# Reshaping an antibody against an HTH iclR-type domain-containing protein

Our target is an HTH iclR-type domain-containing protein from the TACK group: MLIFRFFDMSDEAKIVEILKQNPAGLGTMQIVKLSGLKRAQVSRILEELVSKGVVVKKTKGCRVTYVVKE

Our starting binder is an antibody Fv: VH: EVQLVQSGGGLVKPGGSLRLSCAASGIHIFLYPMSWVRQAPGKGLEWVSVISSSGSTYYADSVKGRFTISRDNSKNTLYLQMNSLRAEDTAVYYCARDKSPASINVILAYWGQGTLVTVSS VL: DIQMTQSPSSLSASVGDRVTITCRASQSIGNLLNWYQQKPGKAPKLLIYAASNLQSGVPSRFSGSGSETEFTLTISSLHPDDFATYYCQQLSESARVTFGQGTKVEIK

Predicted complex (target, then binder):
């Protein structure tokens, strides 16, 4: 078994990795496009990650973005 | 401050069992692959096991069927259940967290302090 | 399985010396090789990942090079803090994680 296969990542880990590669932050729909996950899944995971202090939600005008706090 | 604090080692007779614990603080473990690595007295490093962020588990042949890696994300704690212990399992056991959630190459960036397991009659 | 062979097994050196440690793989592993430093009684510390990338917080006197089957760790000017045992570690097509046997760097 190969331990470095990408499909061994949880959906939460995938989103965190995407955000680490985009330190300026991304909006929900950008994360949906990059992850291939459903919008409902991405929204739920982002709220969970914010509540756990992994991700910070930022508001710039009408736009919401997310950045990794770590 | 990132810390991996280990416990659960000790002296055990051949055929016995032990459960090692590795409690993380300052980092989340549920997002990253977590590994166990051991080092017999006076010897080099030997990889033992890894659990991925999705929960997939992998083992070195020398421990397959006897050891079980697991984690409790709510306690931010990694475990190694060691059964059917043998004298050759005597080592310092380290837990380690991978550098990246996507770990293509096991890259062990954070290490616990180690715990000694001695298997002796 | 892929065998990892480090050379030398040990060396003696003085502060200020240039030190080179070699790790050879029995099969090509691309750039999938990491280097660790370990001092007695302490956990290993990651130095270099993916053959040549310096881990955050590691002094720039450490560098890594190589690919495929032959890799080197170089310490450009040895410091007192660098006397330790060094391990290479790989993961490749065989899906097994293996460490080299280690290279002990001692005070001359």

The prefixes H: and L: mark the antibody's heavy and light chains, and residues without a prefix are the target's. Numbering runs sequentially along each chain. Every structure and binding outcome here is computed, not measured.

Let's look at the site. The target offers an N-terminal loop, from Ile3 to Ser10, beside a helical face that includes Glu12, Ala13, Val16, Glu17, Leu49 and Lys52, with Val54 just beyond. At the start, CDR-H1 lies on the helices, CDR-H2 meets the loop around Asp8, CDR-H3 reaches both, and CDR-L3 touches Phe4. Each trial is built on, and compared with, the best design so far, our working design.

## Trial 1

H:p.Tyr58Trp: predicted binding holds about steady versus the working design. In CDR-H2, the tyrosine rests against Ile3 and hydrogen-bonds to Asp8, while tryptophan finds no lasting partner. Those contacts seem to contribute little in this pose. We keep the tyrosine.

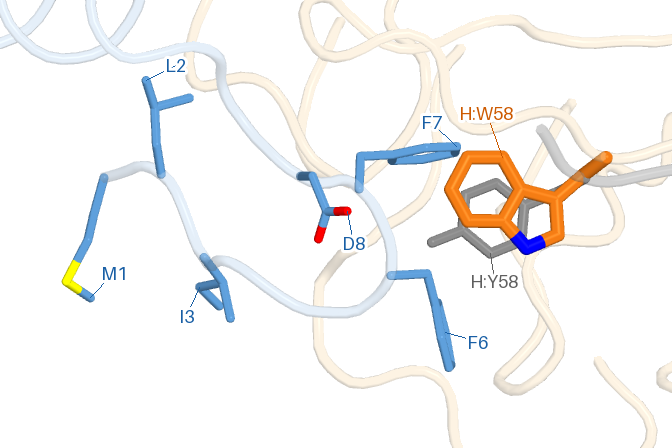
H:p.Tyr58Trp near Ile3, Phe6, Phe7 and Asp8, with the old side chain gray, the new one orange and target residues blue. Each close-up shows one of several predicted models, with close polar atoms joined by dashes; a bond that most other predictions lack is treated as absent in the text.

## Trial 2

The binder bearing H:p.Phe30Trp/H:p.Ser103Phe is predicted to engage the target about as tightly as the working design. In CDR-H1, the larger ring still covers Leu49 and Lys52 and also reaches Glu12 and Glu48. In CDR-H3, a serine that grazes Phe4 becomes a phenylalanine against Asp8. H:Pro101 picks up Lys20 as H:Tyr32 loses its hydrogen bond there. The extra contact brings no net gain, and neither change stays.

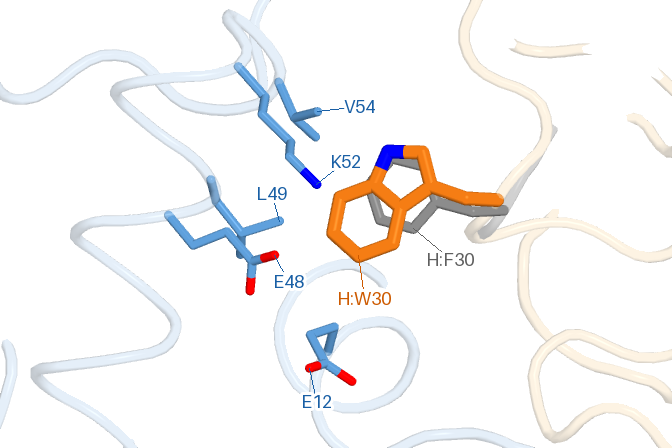
H:p.Phe30Trp with Glu12, Glu48, Leu49, Lys52 and Val54.

## Trial 3

Status of H:p.Ser54Thr/H:p.Tyr58Ala: predicted affinity greatly diminished. H:Ser54 normally nestles against Asp8 and Met9, hydrogen-bonding to the Asp8 backbone, and H:Tyr58 meets Ile3 and Asp8. The variant has no reliable placement. Threonine's added methyl may crowd that close fit, though losing the aromatic ring could matter too.

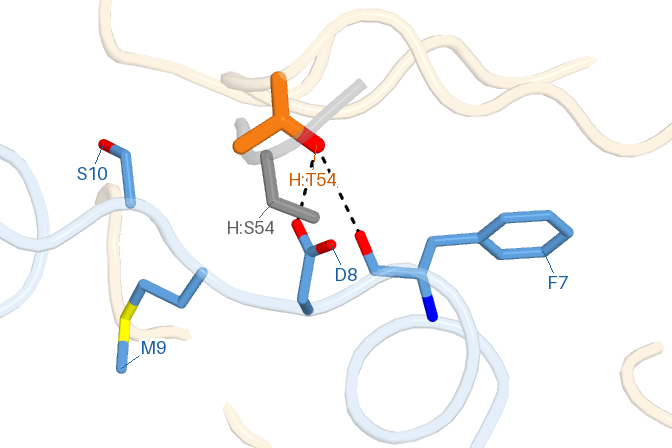
H:p.Ser54Thr beside Phe7, Asp8, Met9 and Ser10.

## Trial 4

For H:p.Phe30Leu/H:p.Ile104Pro, the model expects binding to fall steeply. We give up the ring on Leu49 and Lys52 along with the isoleucine on Phe4, and no convincing complex emerges. Leucine offers less surface, and proline restricts the CDR-H3 backbone, but this pair cannot tell us which hurts.

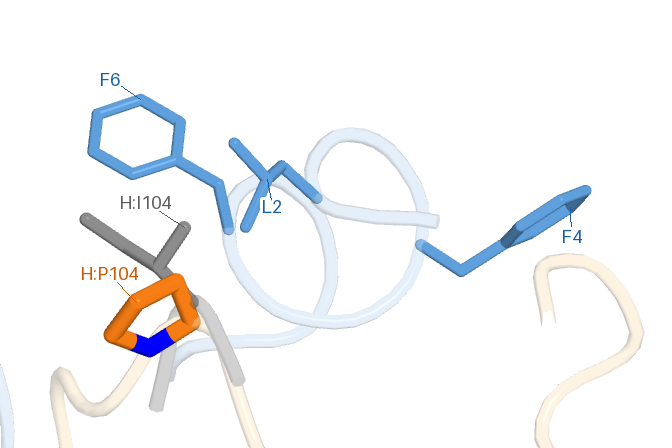
H:p.Ile104Pro near Leu2, Phe4 and Phe6.

## Trial 5

On this prediction, H:p.Leu31Gly would make binding much weaker. This CDR-H1 leucine sits among Glu12, Ala13, Val16 and Val54, a largely nonpolar patch. Glycine has no side chain to fill it, and the docking becomes uncertain. Since this change comes alone, we can reasonably infer that the leucine is an anchor.

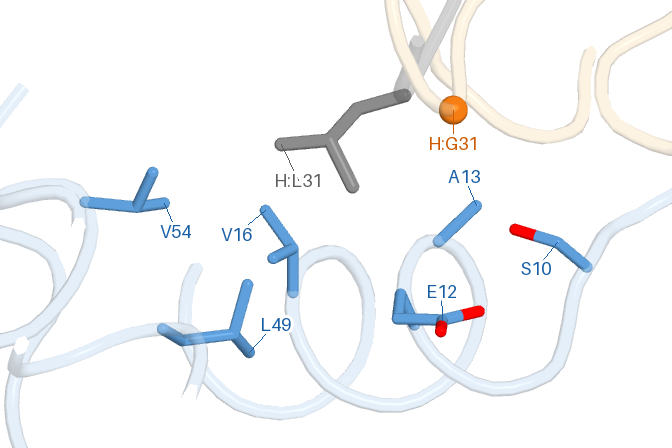
H:p.Leu31Gly, laid onto the earlier design's pose, among Glu12, Ala13, Val16, Leu49 and Val54.

## Trial 6

Following H:p.Leu31Phe/H:p.Ile104Gly, the binder is predicted to bind far more weakly. Again there is no dependable pose. A rigid ring may not fit the leucine's place by Ala13 and Val16, while glycine removes the side chain that meets Phe4 and may loosen CDR-H3. Either could be responsible.

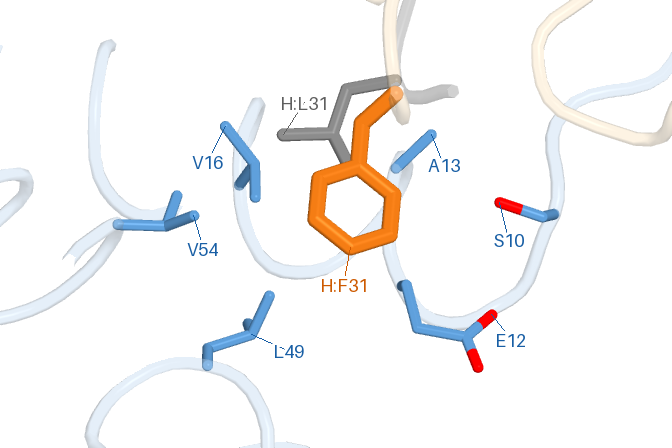
H:p.Leu31Phe among Glu12, Ala13, Val16, Leu49 and Val54.

## Trial 7

H:p.His28Trp: predicted binding improves greatly over the working design. The CDR-H1 histidine leans on Val54, whereas tryptophan lies against Lys52 and hydrogen-bonds to its backbone. An indole suits both jobs, with a broad face for lysine's hydrocarbon stem and an NH for a carbonyl.

Notice that the whole pose shifts, which may supply part of the gain. H:Phe30 reaches Glu12, and H:Pro33 and H:Val50 close on Phe7. H:Ser54 leaves Met9, and the hydrogen bonds from H:Tyr32 to Lys20 and H:Tyr58 to Asp8 disappear. This becomes our working design.

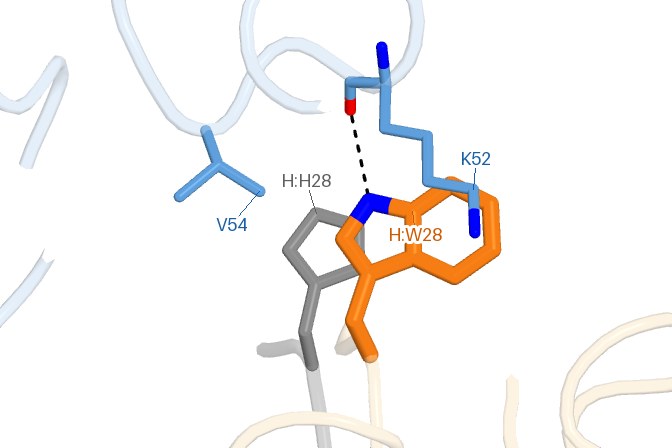
H:p.His28Trp beside Lys52 and Val54.

## Trial 8

The binder bearing H:p.Ser56Lys/H:p.Ile104Arg is expected to hold the target about as tightly as the working design. In the shifted pose, H:Ser56 only brushes Asp8, and H:Ile104 skims Phe4 and Phe6. The lysine stays marginal, the arginine settles on Phe4, and H:Ser54 gains a backbone hydrogen bond with Asp8. These edge positions appear to tolerate long, charged side chains. We adopt neither.

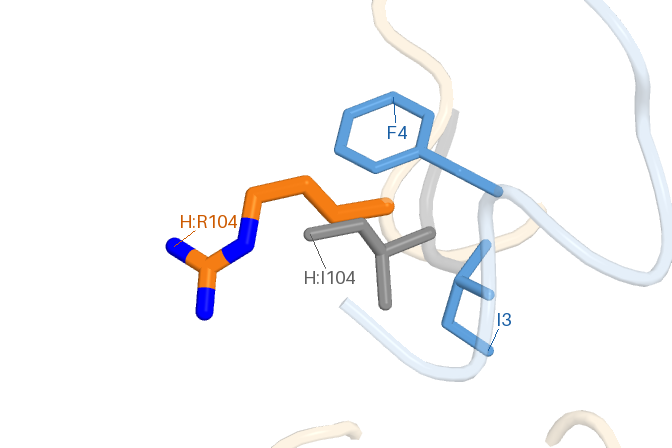
H:p.Ile104Arg beside Ile3 and Phe4.

## Trial 9

Status of H:p.Trp28Tyr/H:p.Ile104Val: predicted affinity diminished. Tyrosine touches Lys52 and Val54 but lacks tryptophan's backbone hydrogen bond, and valine shifts toward Arg5. H:Leu31 loses Ala13. New hydrogen bonds, H:Tyr32 to Lys20 and H:Ser100 to Glu17, do not make up the difference. The missing indole is a plausible cause, though valine may share the blame.

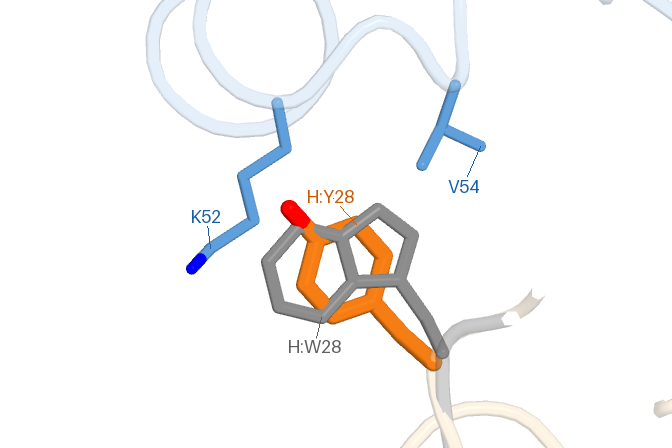
H:p.Trp28Tyr beside Lys52 and Val54.

## Trial 10

For H:p.Tyr32Phe/H:p.Ser53Asp, the model expects binding to drop sharply. H:Tyr32 is only in glancing contact with Lys20 and Glu70, but H:Ser53 hydrogen-bonds to the Ser10 backbone. The variant cannot be placed with confidence. We might suspect the aspartate, which brings negative charge near the acidic Asp8, but it is not tested alone.

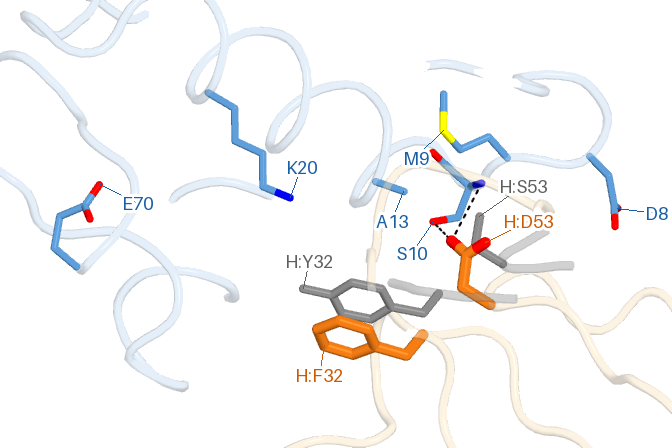
H:p.Tyr32Phe/H:p.Ser53Asp with Asp8, Met9, Ser10, Ala13, Lys20 and Glu70.

## Trial 11

On this prediction, H:p.Leu31Trp/H:p.Ser103Gly would make binding far weaker. No trustworthy pose remains. Tryptophan probably overfills the leucine's site by Ala13 and Val16, while glycine takes away the serine now resting on Phe7. Both smaller and larger replacements for H:Leu31 have fared badly, although the larger ones came with a second change.

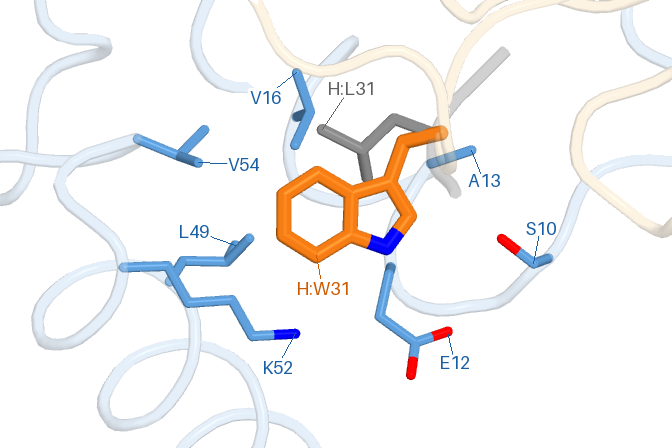
H:p.Leu31Trp among Glu12, Ala13, Val16, Leu49, Lys52 and Val54.

## Trial 12

Following H:p.Tyr32Leu/H:p.Ser103Thr, the binder is expected to bind more weakly. Leucine loses even the tyrosine's faint contact with Lys20 and Glu70. Threonine gives up the serine's place on Phe7 and merely grazes Phe6. H:Ser54 gains Ser10 and H:Ile104 gains Phe6, but H:Leu31 loses Ala13 and L:Ala95 loses Phe6. The pair seems to unsettle the fit on both helix and loop.

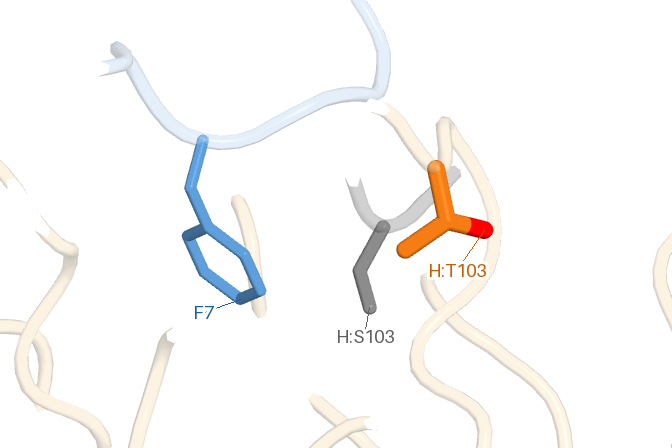
H:p.Ser103Thr beside Phe7.

## Trial 13

H:p.Trp28Leu/H:p.Ser52Gln: predicted binding deteriorates severely versus the working design. Leucine reaches Lys52 and Val54, but its side chain cannot hydrogen-bond. In CDR-H2, H:Ser52 fits against Phe7 and bonds to the Asp8 backbone, while the longer glutamine hardly meets Asp8. H:Tyr32 regains Lys20, yet H:Phe30 loses Leu49, H:Leu31 loses Ala13 and H:Tyr58 loses Phe7. Each change removes a hydrogen bond to the target's backbone, so both may contribute.

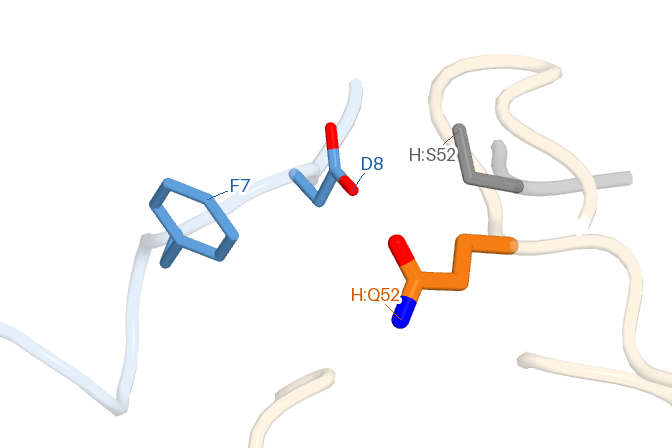
H:p.Ser52Gln beside Phe7 and Asp8.

## Trial 14

The binder bearing H:p.Pro33Lys/H:p.Ala102Ser is predicted to engage the target more tightly than the working design. Lysine takes over proline's contact with Phe7, presumably through its hydrocarbon stem, and L:Ala95 joins in on that ring. Serine actually touches Met9 and Glu17 less than alanine does. Better enclosure of Phe7 may help, but the contacts do not fully explain the gain. We carry both changes forward.

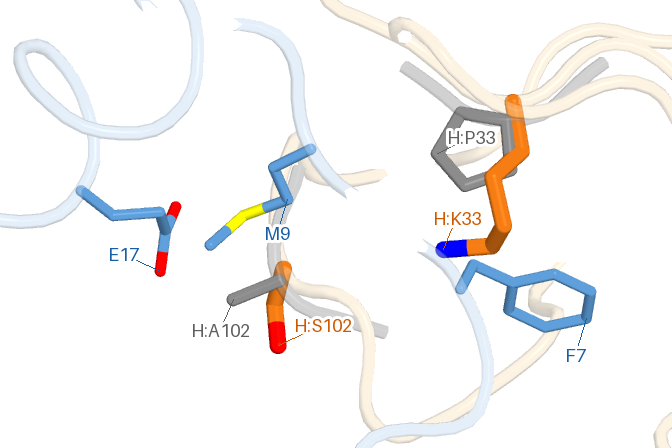
H:p.Pro33Lys/H:p.Ala102Ser with Phe7, Met9 and Glu17.

## Trial 15

Status of H:p.Pro101Val/L:p.Glu93Arg: predicted affinity improved. In CDR-H3, proline lies on Ala13 and Glu17. Valine keeps Glu17 and trades Ala13 for Met9 and Val16, good partners for a branched, nonpolar side chain. In CDR-L3, glutamate skims Phe6, and arginine only skims Phe4 and Phe6. Valine offers the more visible explanation, but we cannot rule out the charge reversal. Both join the working design.

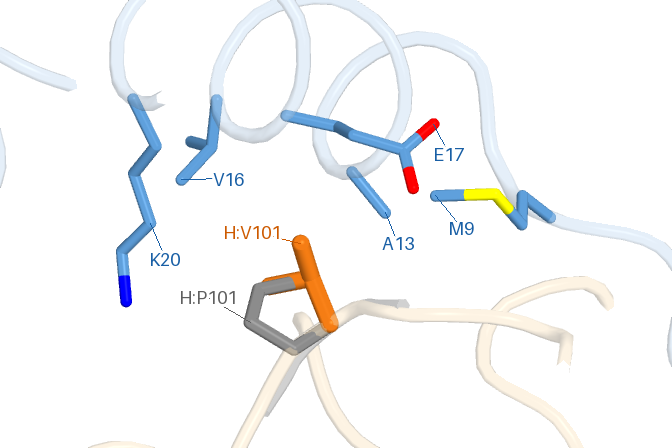
H:p.Pro101Val among Met9, Ala13, Val16, Glu17 and Lys20.

## Trial 16

For H:p.Ser54Asp, the model expects binding to fall a long way. The serine sits against Asp8 and Met9 and hydrogen-bonds to the Asp8 backbone. With aspartate, there is no credible docking. Repulsion from Asp8 may play a part, but neutral threonine also appeared in a losing pair, so the broader inference is that this spot needs serine's small size and hydroxyl together.

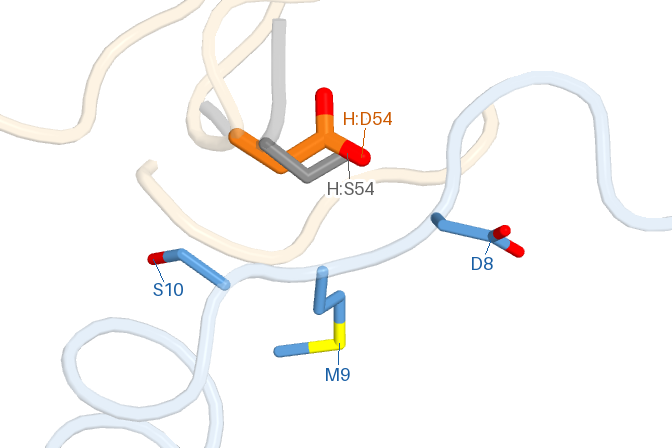
H:p.Ser54Asp beside Asp8, Met9 and Ser10.

## Trial 17

On this prediction, H:p.Phe30Leu would make binding much weaker. Here we see a change from trial 4 on its own. Phenylalanine spans Glu12, Leu49 and Lys52, while leucine retains only Lys52. Next door, H:Leu31 loses Leu49 and Val54, and H:Ser54 loses Met9. Since tryptophan was tolerated in trial 2, a broad aromatic face seems to be what seats this part of CDR-H1.

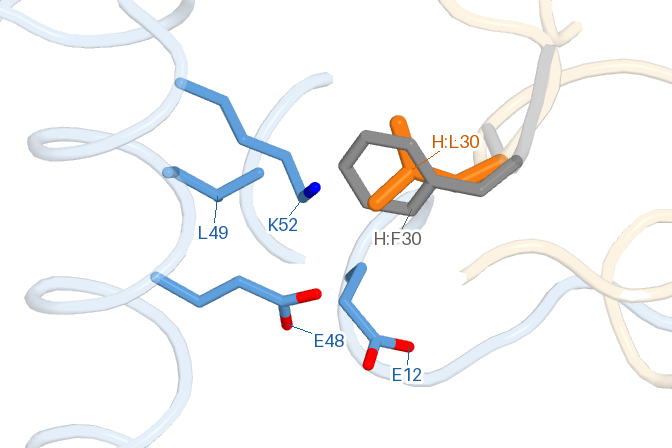
H:p.Phe30Leu with Glu12, Glu48, Leu49 and Lys52.

## Trial 18

Following H:p.Asn105Arg/L:p.Leu91Phe, the binder is predicted to bind more weakly. The CDR-H3 asparagine lightly touches Phe7, and arginine makes no stable contact. In CDR-L3, leucine meets both Phe6 and Phe7, but phenylalanine keeps only Phe6. H:Ile104 gains Phe4, while H:Leu31 loses Leu49, H:Val101 loses Val16, and H:Ser103 loses a hydrogen bond to Arg5. Added bulk around Phe7 may be pushing the binder out of position.

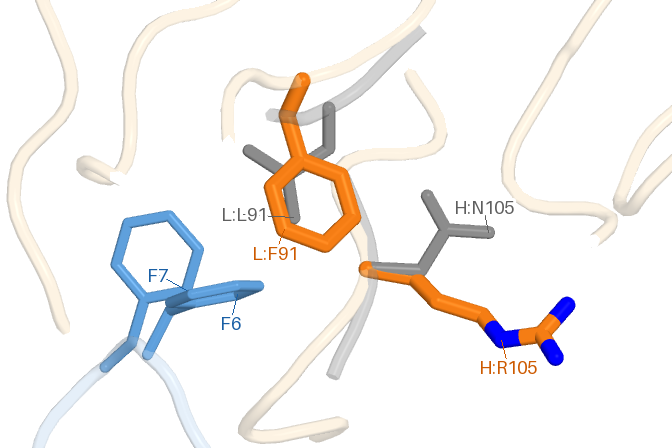
H:p.Asn105Arg/L:p.Leu91Phe beside Phe6 and Phe7.

## What this target wants from a binder

The best design is the one from trial 15, carrying H:p.His28Trp/H:p.Pro33Lys/H:p.Pro101Val/H:p.Ala102Ser/L:p.Glu93Arg. It is predicted to bind far better than our starting antibody, with a confidently modelled interface.

Here is its sequence: VH: EVQLVQSGGGLVKPGGSLRLSCAASGIWIFLYKMSWVRQAPGKGLEWVSVISSSGSTYYADSVKGRFTISRDNSKNTLYLQMNSLRAEDTAVYYCARDKSVSSINVILAYWGQGTLVTVSS VL: DIQMTQSPSSLSASVGDRVTITCRASQSIGNLLNWYQQKPGKAPKLLIYAASNLQSGVPSRFSGSGSETEFTLTISSLHPDDFATYYCQQLSRSARVTFGQGTKVEIK

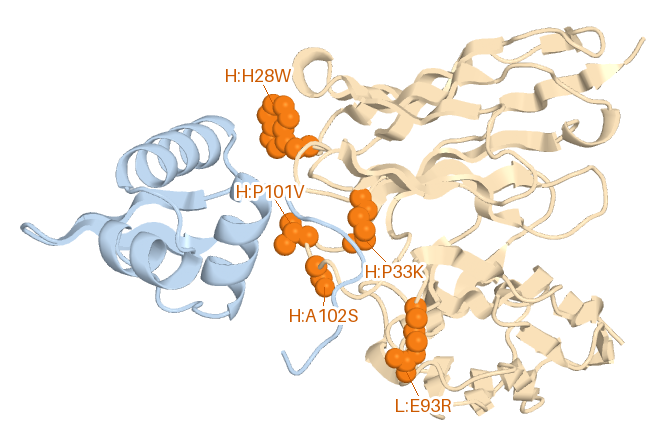
The whole final complex, with the target pale blue, the binder pale orange and side chains that differ from the start as orange spheres.

On the helical face, the predictions favor three CDR-H1 side chains, each supported by a change tested alone. H:Trp28 lies on Lys52 and bonds to its backbone. An aromatic at H:30 spans Glu12, Leu49 and Lys52. H:Leu31 fills the patch around Ala13, Val16 and Val54. Nearby, the nonpolar H:Val101 bridges Met9 and Val16, though its benefit is not isolated.

Along the loop, they favor small hydroxyl side chains at H:52, H:53 and H:54, bonding to the backbone of Asp8 and Ser10. They also favor a close enclosure for Phe7, built from H:Lys33, H:Val50, H:Tyr58, H:Ser103, H:Val106, L:Leu91 and L:Ala95. H:Ser103 adds hydrogen bonds to Arg5 and to the backbone of Phe6 and Phe7.

The predictions argue against leucine at H:30, glycine at H:31 and aspartate at H:54. Less certainly, because these changes came in pairs, they disfavor replacing H:Trp28, putting aromatics at H:31, enlarging the CDR-H2 serines at H:52 to H:54, placing proline or glycine at H:104, and adding bulk at H:105 and L:91.